Design review of a nanobody against ClpS

The target is the ATP-dependent Clp protease adaptor protein ClpS from Agrococcus.

Target sequence: MSEVEQPSDTWSTVLWDDEVTLQPYVVHVLMHRFGLTRERALELMELAQRDGRAVVAHGAREEQEMHVAGLHGDGLLATLERAAS

Starting nanobody, numbered sequentially along the chain: QVQLQESGGGLVQAGGSLRLSCAASGRVDSINDMGWYRQAPGKERELVATITSKGQLIYADSVRGRFTIARDNAKNTVYLQMNSLNPEDTAVYYCNARTLTDGDFHVINYWGQGTQVTVSS

Computed backbone of the complex, before any changes:
Amino acid sequence: MSEVEQPSDTWSTVLWDDEVTLQPYVVHVLMHRFGLTRERALELMELAQRDGRAVVAHGAREEQEMHVAGLHGDGLLATLERAAS
Amino acid sequence: QVQLQESGGGLVQAGGSLRLSCAASGRVDSINDMGWYRQAPGKERELVATITSKGQLIYADSVRGRFTIARDNAKNTVYLQMNSLNPEDTAVYYCNARTLTDGDFHVINYWGQGTQVTVSS
Repeated sequence: MSEVEQPSDTWSTVLWDDEVTLQPYVVHVLMHRFGLTRERALELMELAQRDGRAVVAHGAREEQEMHVAGLHGDGLLATLERAAS
Repeated sequence: QVQLQESGGGLVQAGGSLRLSCAASGRVDSINDMGWYRQAPGKERELVATITSKGQLIYADSVRGRFTIARDNAKNTVYLQMNSLNPEDTAVYYCNARTLTDGDFHVINYWGQGTQVTVSS
């Protein structure tokens, strides 16, 4: 079940939990890449820890592909997925 | 300090299967997770599959249900079983290993040289 309300033809950037990367770095990346407040970035990081993953952005496919590639360049585990109908 | 050696790539007809292997050597005790990425001409390198340090299996949506990743910790080797291959899977496949970094905020990625997988119709 998708936890994100989205229009049709919307894609999601999914961040996966890992223990290689320190939590302050993850929060920093989320803030700067996605323009999130620190509180929201912390919430998403904690959600990924609890659930194994969290959706951190959604929108046009090309934009989310860029986000996923950027997260990989930042050393984080991320995937692209199409929003559930 | 970690070296990765891929094998198992090649040419296969659509619908076929290949099994990729990647053996790690060197400072293998520093490896936290291993996985596979691929890059097709003109496209960005994308994550195909990885096994996280907690043992969680992560797959790209495009390969879910067709590819299976497995890790043999005794051999420091990761495998990618690729079934039901189609021409869109054609790419150079790269083995990846990520190491733990304490306090430096840097994940160190090690990459193999890549192995070509070509799927013909």

All structures here are computed, and each effect on binding reflects how a prediction rates the interface, with nothing measured.

The first variant combines Lys54Arg and Gln56Arg in the binder's CDR2 with Gly103Tyr in CDR3. In the starting design, which is the initial reference, Lys54 forms a salt bridge with target Asp17 and lies against Glu19, Gln56 rests on target Trp16, and Gly103 has no lasting contact. The variant comes out behind in the prediction. It cannot be placed reliably on the target, so its contacts are unknown and no single replacement can be blamed.

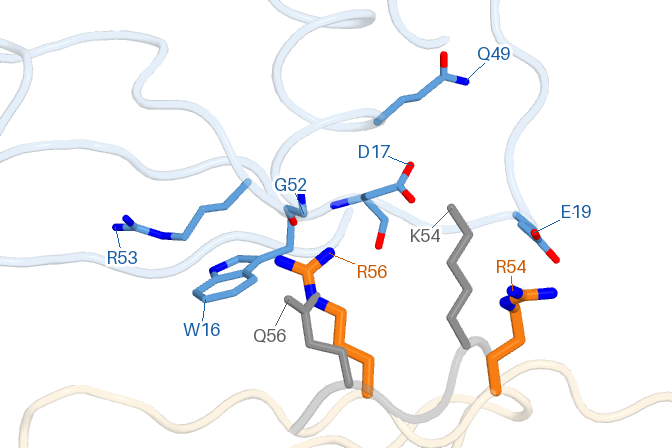
Gln56Arg and Lys54Arg overlaid on the reference pose near target Trp16, Asp17 and Glu19, with old side chains in gray, new ones in orange and target residues in blue. Dashes in these pictures mark polar contacts in a single prediction; the discussion ignores those that don't recur across predictions.

Asn109Gln lengthens a CDR3 side chain that makes no consistent contact with the target. The prediction puts it about level with the reference, and Asn109 stays. Gln109 does reach the backbone of target His72 with a hydrogen bond, but that bond may gain little over the ones both groups could make with water.

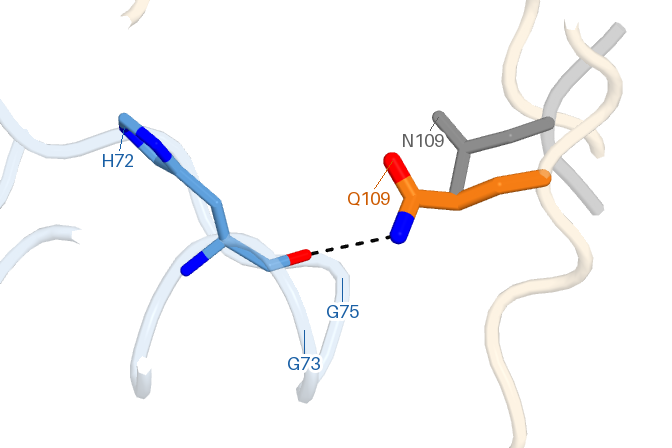
Asn109Gln beside target His72, Gly73 and Gly75.

Phe105Leu replaces a CDR3 ring that sits against target Leu22 and Tyr25. Predicted binding is essentially unchanged, and Phe105 is kept. The smaller leucine only grazes Leu22 and no longer packs against Tyr25, which suggests that the ring's contacts contribute little in this reference.

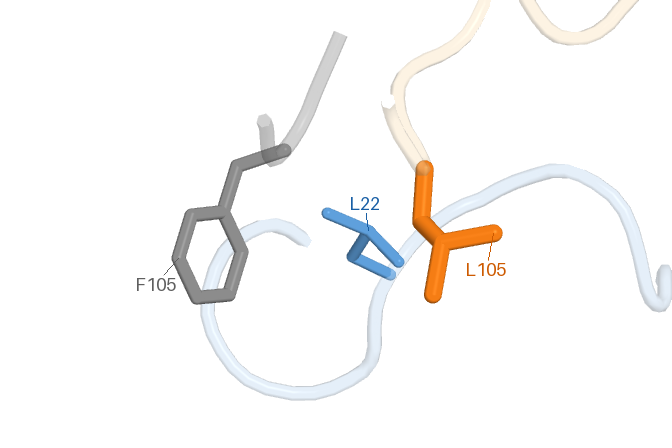
Phe105Leu near target Leu22, with the earlier binder overlaid on the variant's pose.

Ile58Phe in CDR2 comes together with Arg98Ile and Thr101Tyr in CDR3. Ile58 leans on target Trp16, while Thr101 has no regular partner. Arg98 pairs with target Asp18, hydrogen bonds to the backbone of Gly75 and lies along Leu77. This variant falls behind in the prediction and has no dependable pose. Isoleucine can supply neither the charge nor the side-chain hydrogen bond of Arg98, a plausible cost, though either new ring could also be responsible.

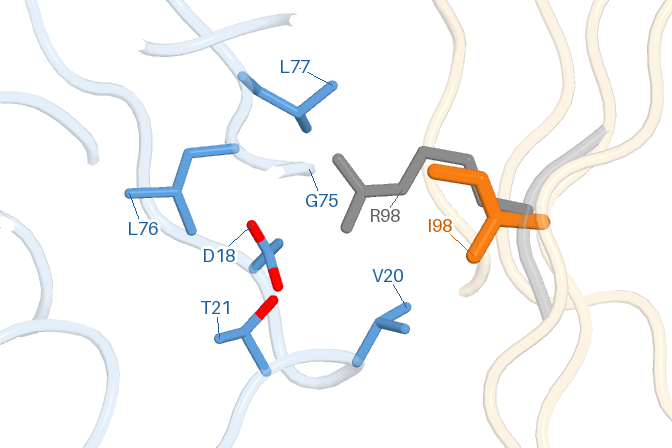
Arg98Ile overlaid on the reference pose among target Asp18, Gly75 and Leu77.

Another variant carries Thr52Tyr and Lys54Tyr in CDR2 along with Arg98Ser. Thr52 just brushes target Leu77, while Lys54 and Arg98 form salt bridges with target Asp17 and Asp18, respectively. The reference stays ahead in the prediction, and the variant's placement is uncertain. Removing both positive charges opposite an acidic loop is a likely reason, although it cannot be separated from the added bulk at position 52.

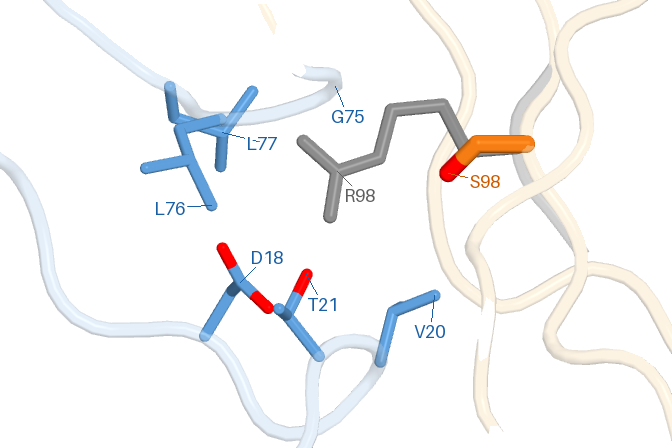
Arg98Ser overlaid on the reference pose, with target Asp18, Gly75 and Leu77 nearby.

Ile58Val and Phe105Ser shrink two hydrophobic side chains of the binder, the one on target Trp16 and the one on target Leu22 and Tyr25. The pair comes out behind, with no convincing predicted arrangement of the complex. Lost nonpolar packing could explain this, but the variant does not show which site matters.

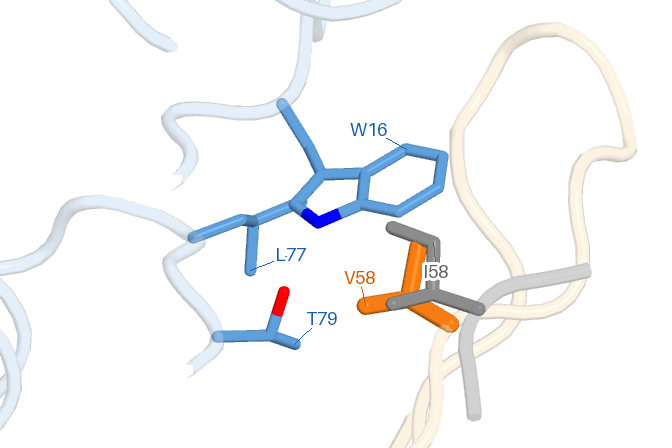
Ile58Val beside target Trp16, Leu77 and Thr79.

Gln56Ser, on its own, shortens the CDR2 residue that rests on target Trp16. It too trails the reference in the prediction, and no trustworthy pose emerges. Serine is polar like glutamine, so the probable problem is reach: position 56 seems to need a side chain long enough to meet the target.

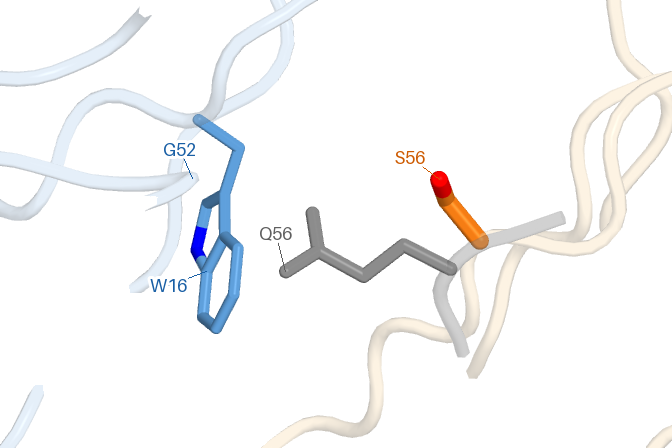
Gln56Ser overlaid on the reference pose near target Trp16 and Gly52.

Ile58Val is then tried alone, taking one carbon from the binder side chain that meets target Trp16. The prediction places it behind and cannot settle on a binding position. Even this small trim is costly, which points to a close fit against the tryptophan. It is also enough to account for the earlier loss alongside Phe105Ser, leaving the effect of that serine unknown.

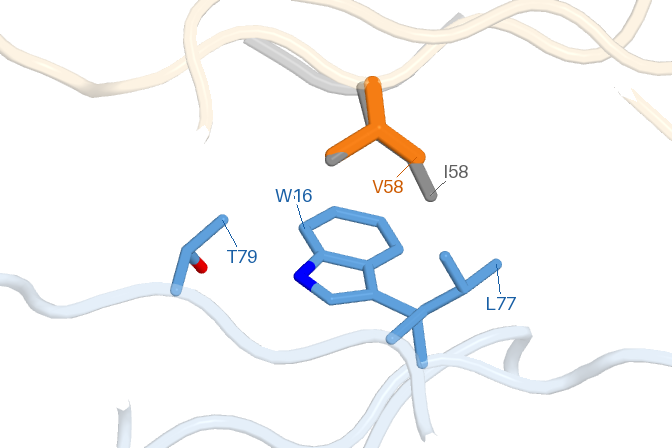
Ile58Val overlaid on the reference pose against target Trp16, Leu77 and Thr79.

Leu100Arg and Val107Pro change two CDR3 residues that both touch target Val20. The variant comes out ahead in the prediction and becomes the reference, with both replacements carried forward. Arg100 keeps the contact with Val20, and Pro107 spreads across target Val20, Thr21 and Gly75. Elsewhere in the binder, Asn32 gains packing and a hydrogen bond with target Glu19, and Arg98 gains a hydrogen bond to target Thr21. Proline may hold CDR3 in a shape that suits the target loop, and arginine may suit the acidic surroundings, but their contributions are not separated.

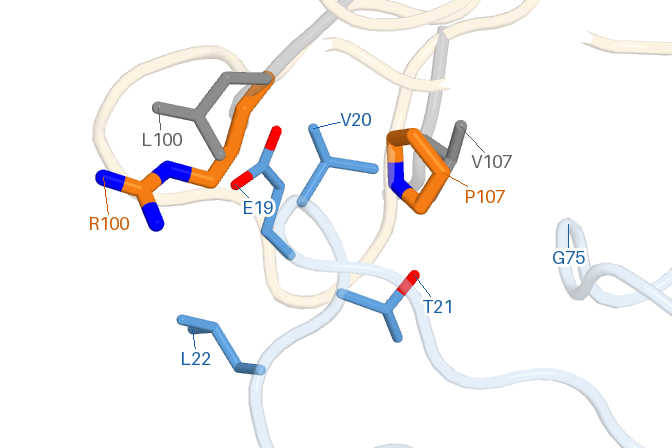
Val107Pro and Leu100Arg around target Val20, Thr21 and Gly75.

Asn32Tyr in CDR1 is paired with Ile58Met. In the new reference, Asn32 hydrogen bonds to target Glu19 and also touches Val20, while Ile58 contacts both target Trp16 and Leu77. The variant lands far behind in the prediction, without a reliable pose. Tyrosine may be too large for the space beside Glu19, and flexible, unbranched methionine may fit the hydrophobic patch less snugly than isoleucine.

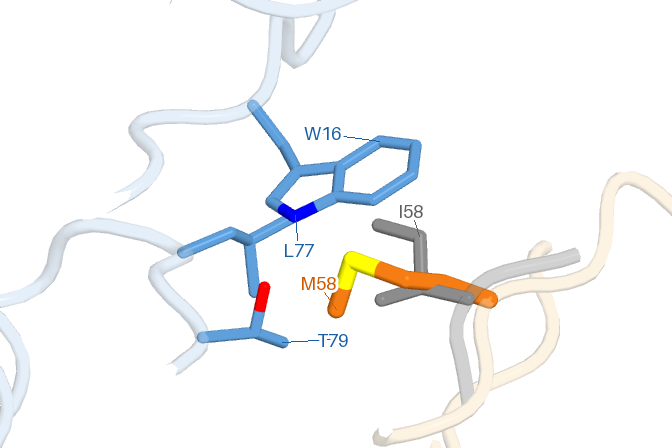
Ile58Met next to target Trp16, Leu77 and Thr79.

Ser53Asp and Ile58Asn both fall in CDR2, where Ser53 lightly touches target Glu19 and Ile58 sits on target Trp16 and Leu77. The prediction leaves this pair well behind the reference and finds no clear way to seat it. Either replacement could be at fault, since aspartate would bring negative charge toward a glutamate and asparagine would put a polar amide on a nonpolar surface.

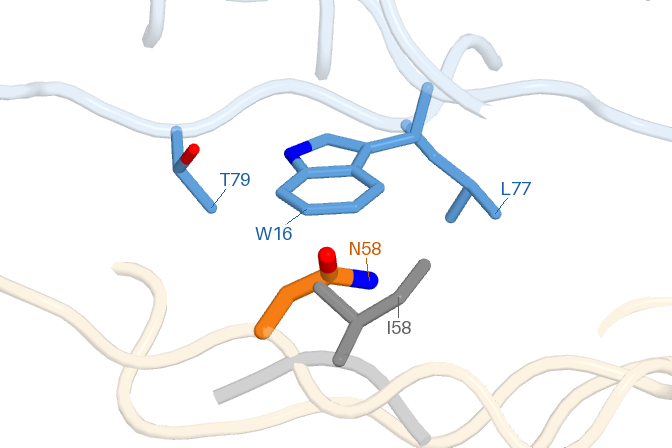
Ile58Asn with target Trp16, Leu77 and Thr79.

Thr50Asp in CDR2 joins Arg98Lys and His106Phe in CDR3. Thr50 grazes target Leu77, and His106 lies against target Tyr25. Arg98 now engages target Asp18, Thr21, Leu77 and the Gly75 backbone. The result is a variant far behind in the prediction, its pose unresolved. Lysine keeps the charge but lacks the flat guanidinium group that lets arginine bond in several directions at once. That may matter, though an aspartate beside a leucine or the new ring could also explain the loss.

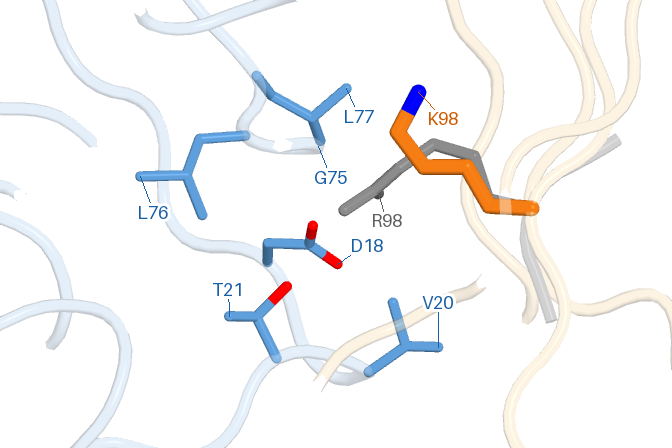
Arg98Lys among target Asp18, Thr21, Gly75 and Leu77.

Lys54Arg and Gln56Arg return, this time with Tyr59Phe, all in CDR2. In the current reference, Lys54 lies against target Glu19, Gln56 only skims target Asp17 and Gly52, and Tyr59 has a faint contact with target Thr79. This combination comes out ahead in the prediction, and all three replacements enter the reference. Arg56 packs against target Asp17, forms a salt bridge with it and hydrogen bonds to its backbone. Arg54 stays on Glu19, and Phe59 just touches target Trp16 and Thr79. Binder Lys43 gains a salt bridge to target Glu65, while binder Asn32 and Ile58 lose their packing on Glu19 and Leu77, respectively.

The long, positive Arg56 is the most visible explanation, although it is not tested alone. The same two arginines came out behind in the first variant, so either Gly103Tyr hurt there or they depend on the altered CDR3 or on Phe59.

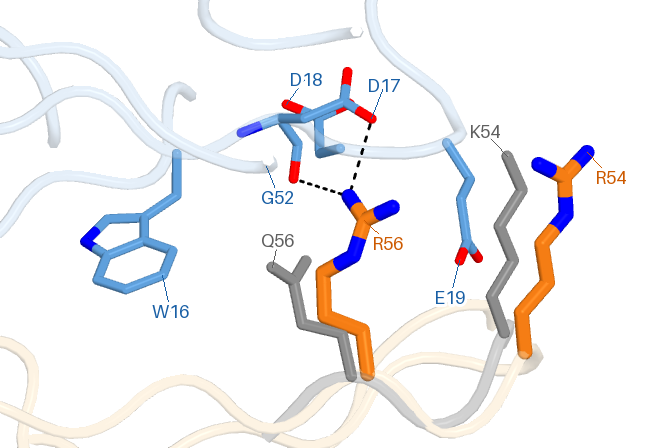
Gln56Arg and Lys54Arg facing target Asp17, Asp18 and Glu19.

Ile58Leu, Phe59Tyr and Arg98Pro are made together. Ile58 rests on target Trp16, Phe59 brushes target Trp16 and Thr79, and Arg98 holds target Asp18, Leu77 and the Gly75 backbone. The variant drops far behind in the prediction, with no credible pose. Proline would erase the polar contacts of Arg98 and constrain the backbone, and leucine branches differently from isoleucine. The restored tyrosine seems a less likely cause, as earlier references carry it.

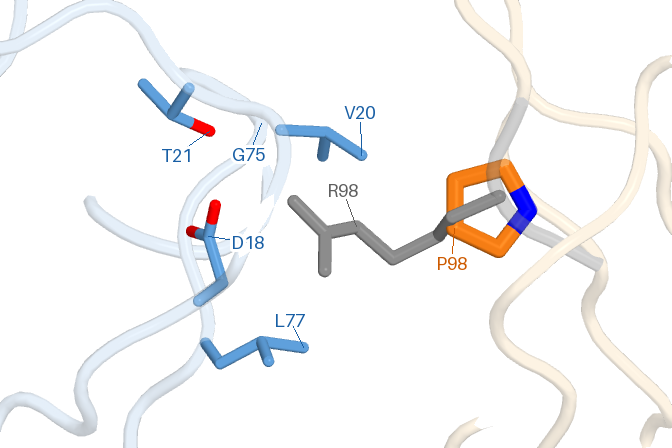
Arg98Pro overlaid on the reference pose near target Asp18, Gly75 and Leu77.

Phe59Ile and Arg100Lys alter binder residues that, respectively, skim target Trp16 and Thr79 and pack against target Val20. Variant and reference are roughly even in the prediction, so neither replacement is adopted. Ile59 has no persistent contact, and Lys100 still lies on Val20. Binder Thr52 loses its hydrogen bond and packing with target Glu19, but binder Asp33 also ceases to sit near that like charge. These effects may offset each other, and both replaced positions appear to allow some variation.

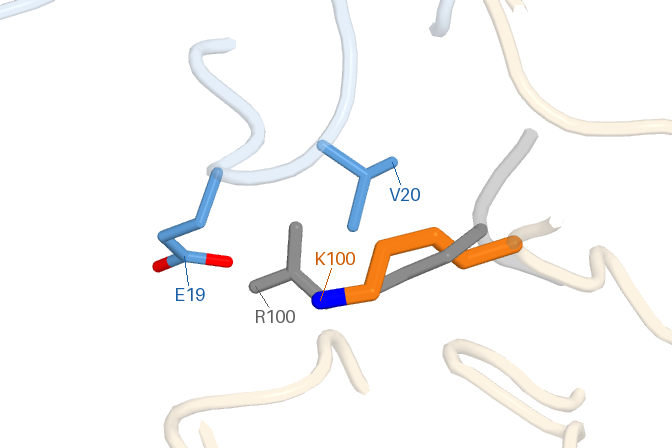
Arg100Lys beside target Glu19 and Val20.

Asp102Glu lengthens an acidic CDR3 residue with no stable target contact. It comes out ahead in the prediction and is carried into the reference. Glu102 has no stable contact either, but binder Arg56 gains a salt bridge to target Glu19, and binder Arg100 gains a hydrogen bond to the backbone of target Val20. The benefit may be indirect, through loop shape, since no contact at position 102 explains it.

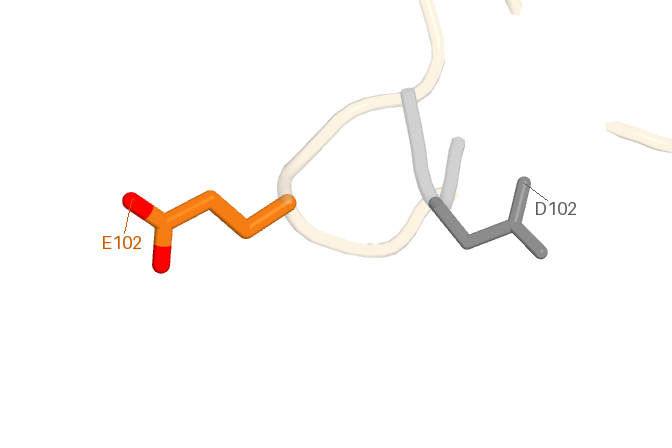
Asp102Glu with the earlier binder overlaid on the variant's pose and no target residue close enough to draw.

The best design overall therefore carries Lys54Arg, Gln56Arg, Tyr59Phe, Leu100Arg, Asp102Glu and Val107Pro. It comes out far ahead of the starting design in the prediction, though confidence in its modelled interface is only moderate.

Final nanobody: QVQLQESGGGLVQAGGSLRLSCAASGRVDSINDMGWYRQAPGKERELVATITSRGRLIFADSVRGRFTIARDNAKNTVYLQMNSLNPEDTAVYYCNARTRTEGDFHPINYWGQGTQVTVSS

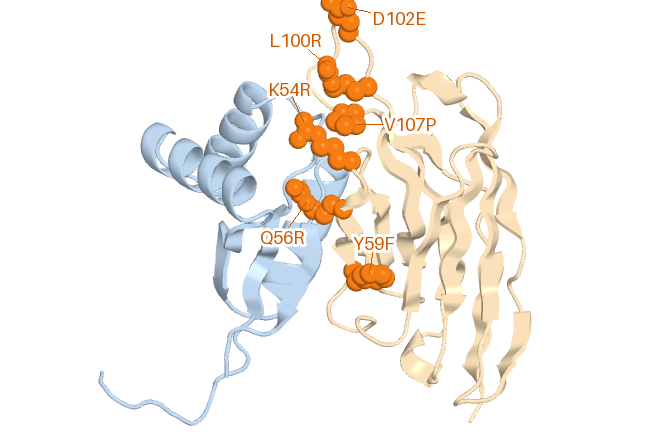
The whole final complex, with the target in pale blue, the binder in pale orange and side chains that differ from the start as orange spheres.

The predictions favor a binder that meets the target's acidic Asp17, Asp18 and Glu19 with long, positive side chains and hydrogen bond donors. Binder Arg56 pairs with Asp17 and Glu19, and Thr52, Ser53 and the backbone of Arg54 also bond to Glu19. Binder Arg98 links target Asp18, Gly75 and Leu77. Every variant that replaces it falls behind, even with lysine, although each also carries other replacements.

They also favor close nonpolar packing on either side of that acidic stretch. Target Trp16 is best served by isoleucine at binder position 58: valine alone falls behind, as does each combination containing phenylalanine, methionine, asparagine or leucine there. Around target Val20 and Thr21, the favored binder pairing is Pro107 with a long basic residue at position 100. Binder Phe105 and His106 cover target Leu22 and Tyr25, though leucine at 105 does about as well in the starting design.

The predictions argue against shortening binder residues 56 or 58 and, less directly, against stripping positive charge from the face that meets the acidic loop or adding aspartate at 50 or 53. Like charges remain close between binder Asp33 and target Glu19, binder Asp61 and target Glu81, and binder Lys43 and target Arg61, and replacements at those binder positions are untested.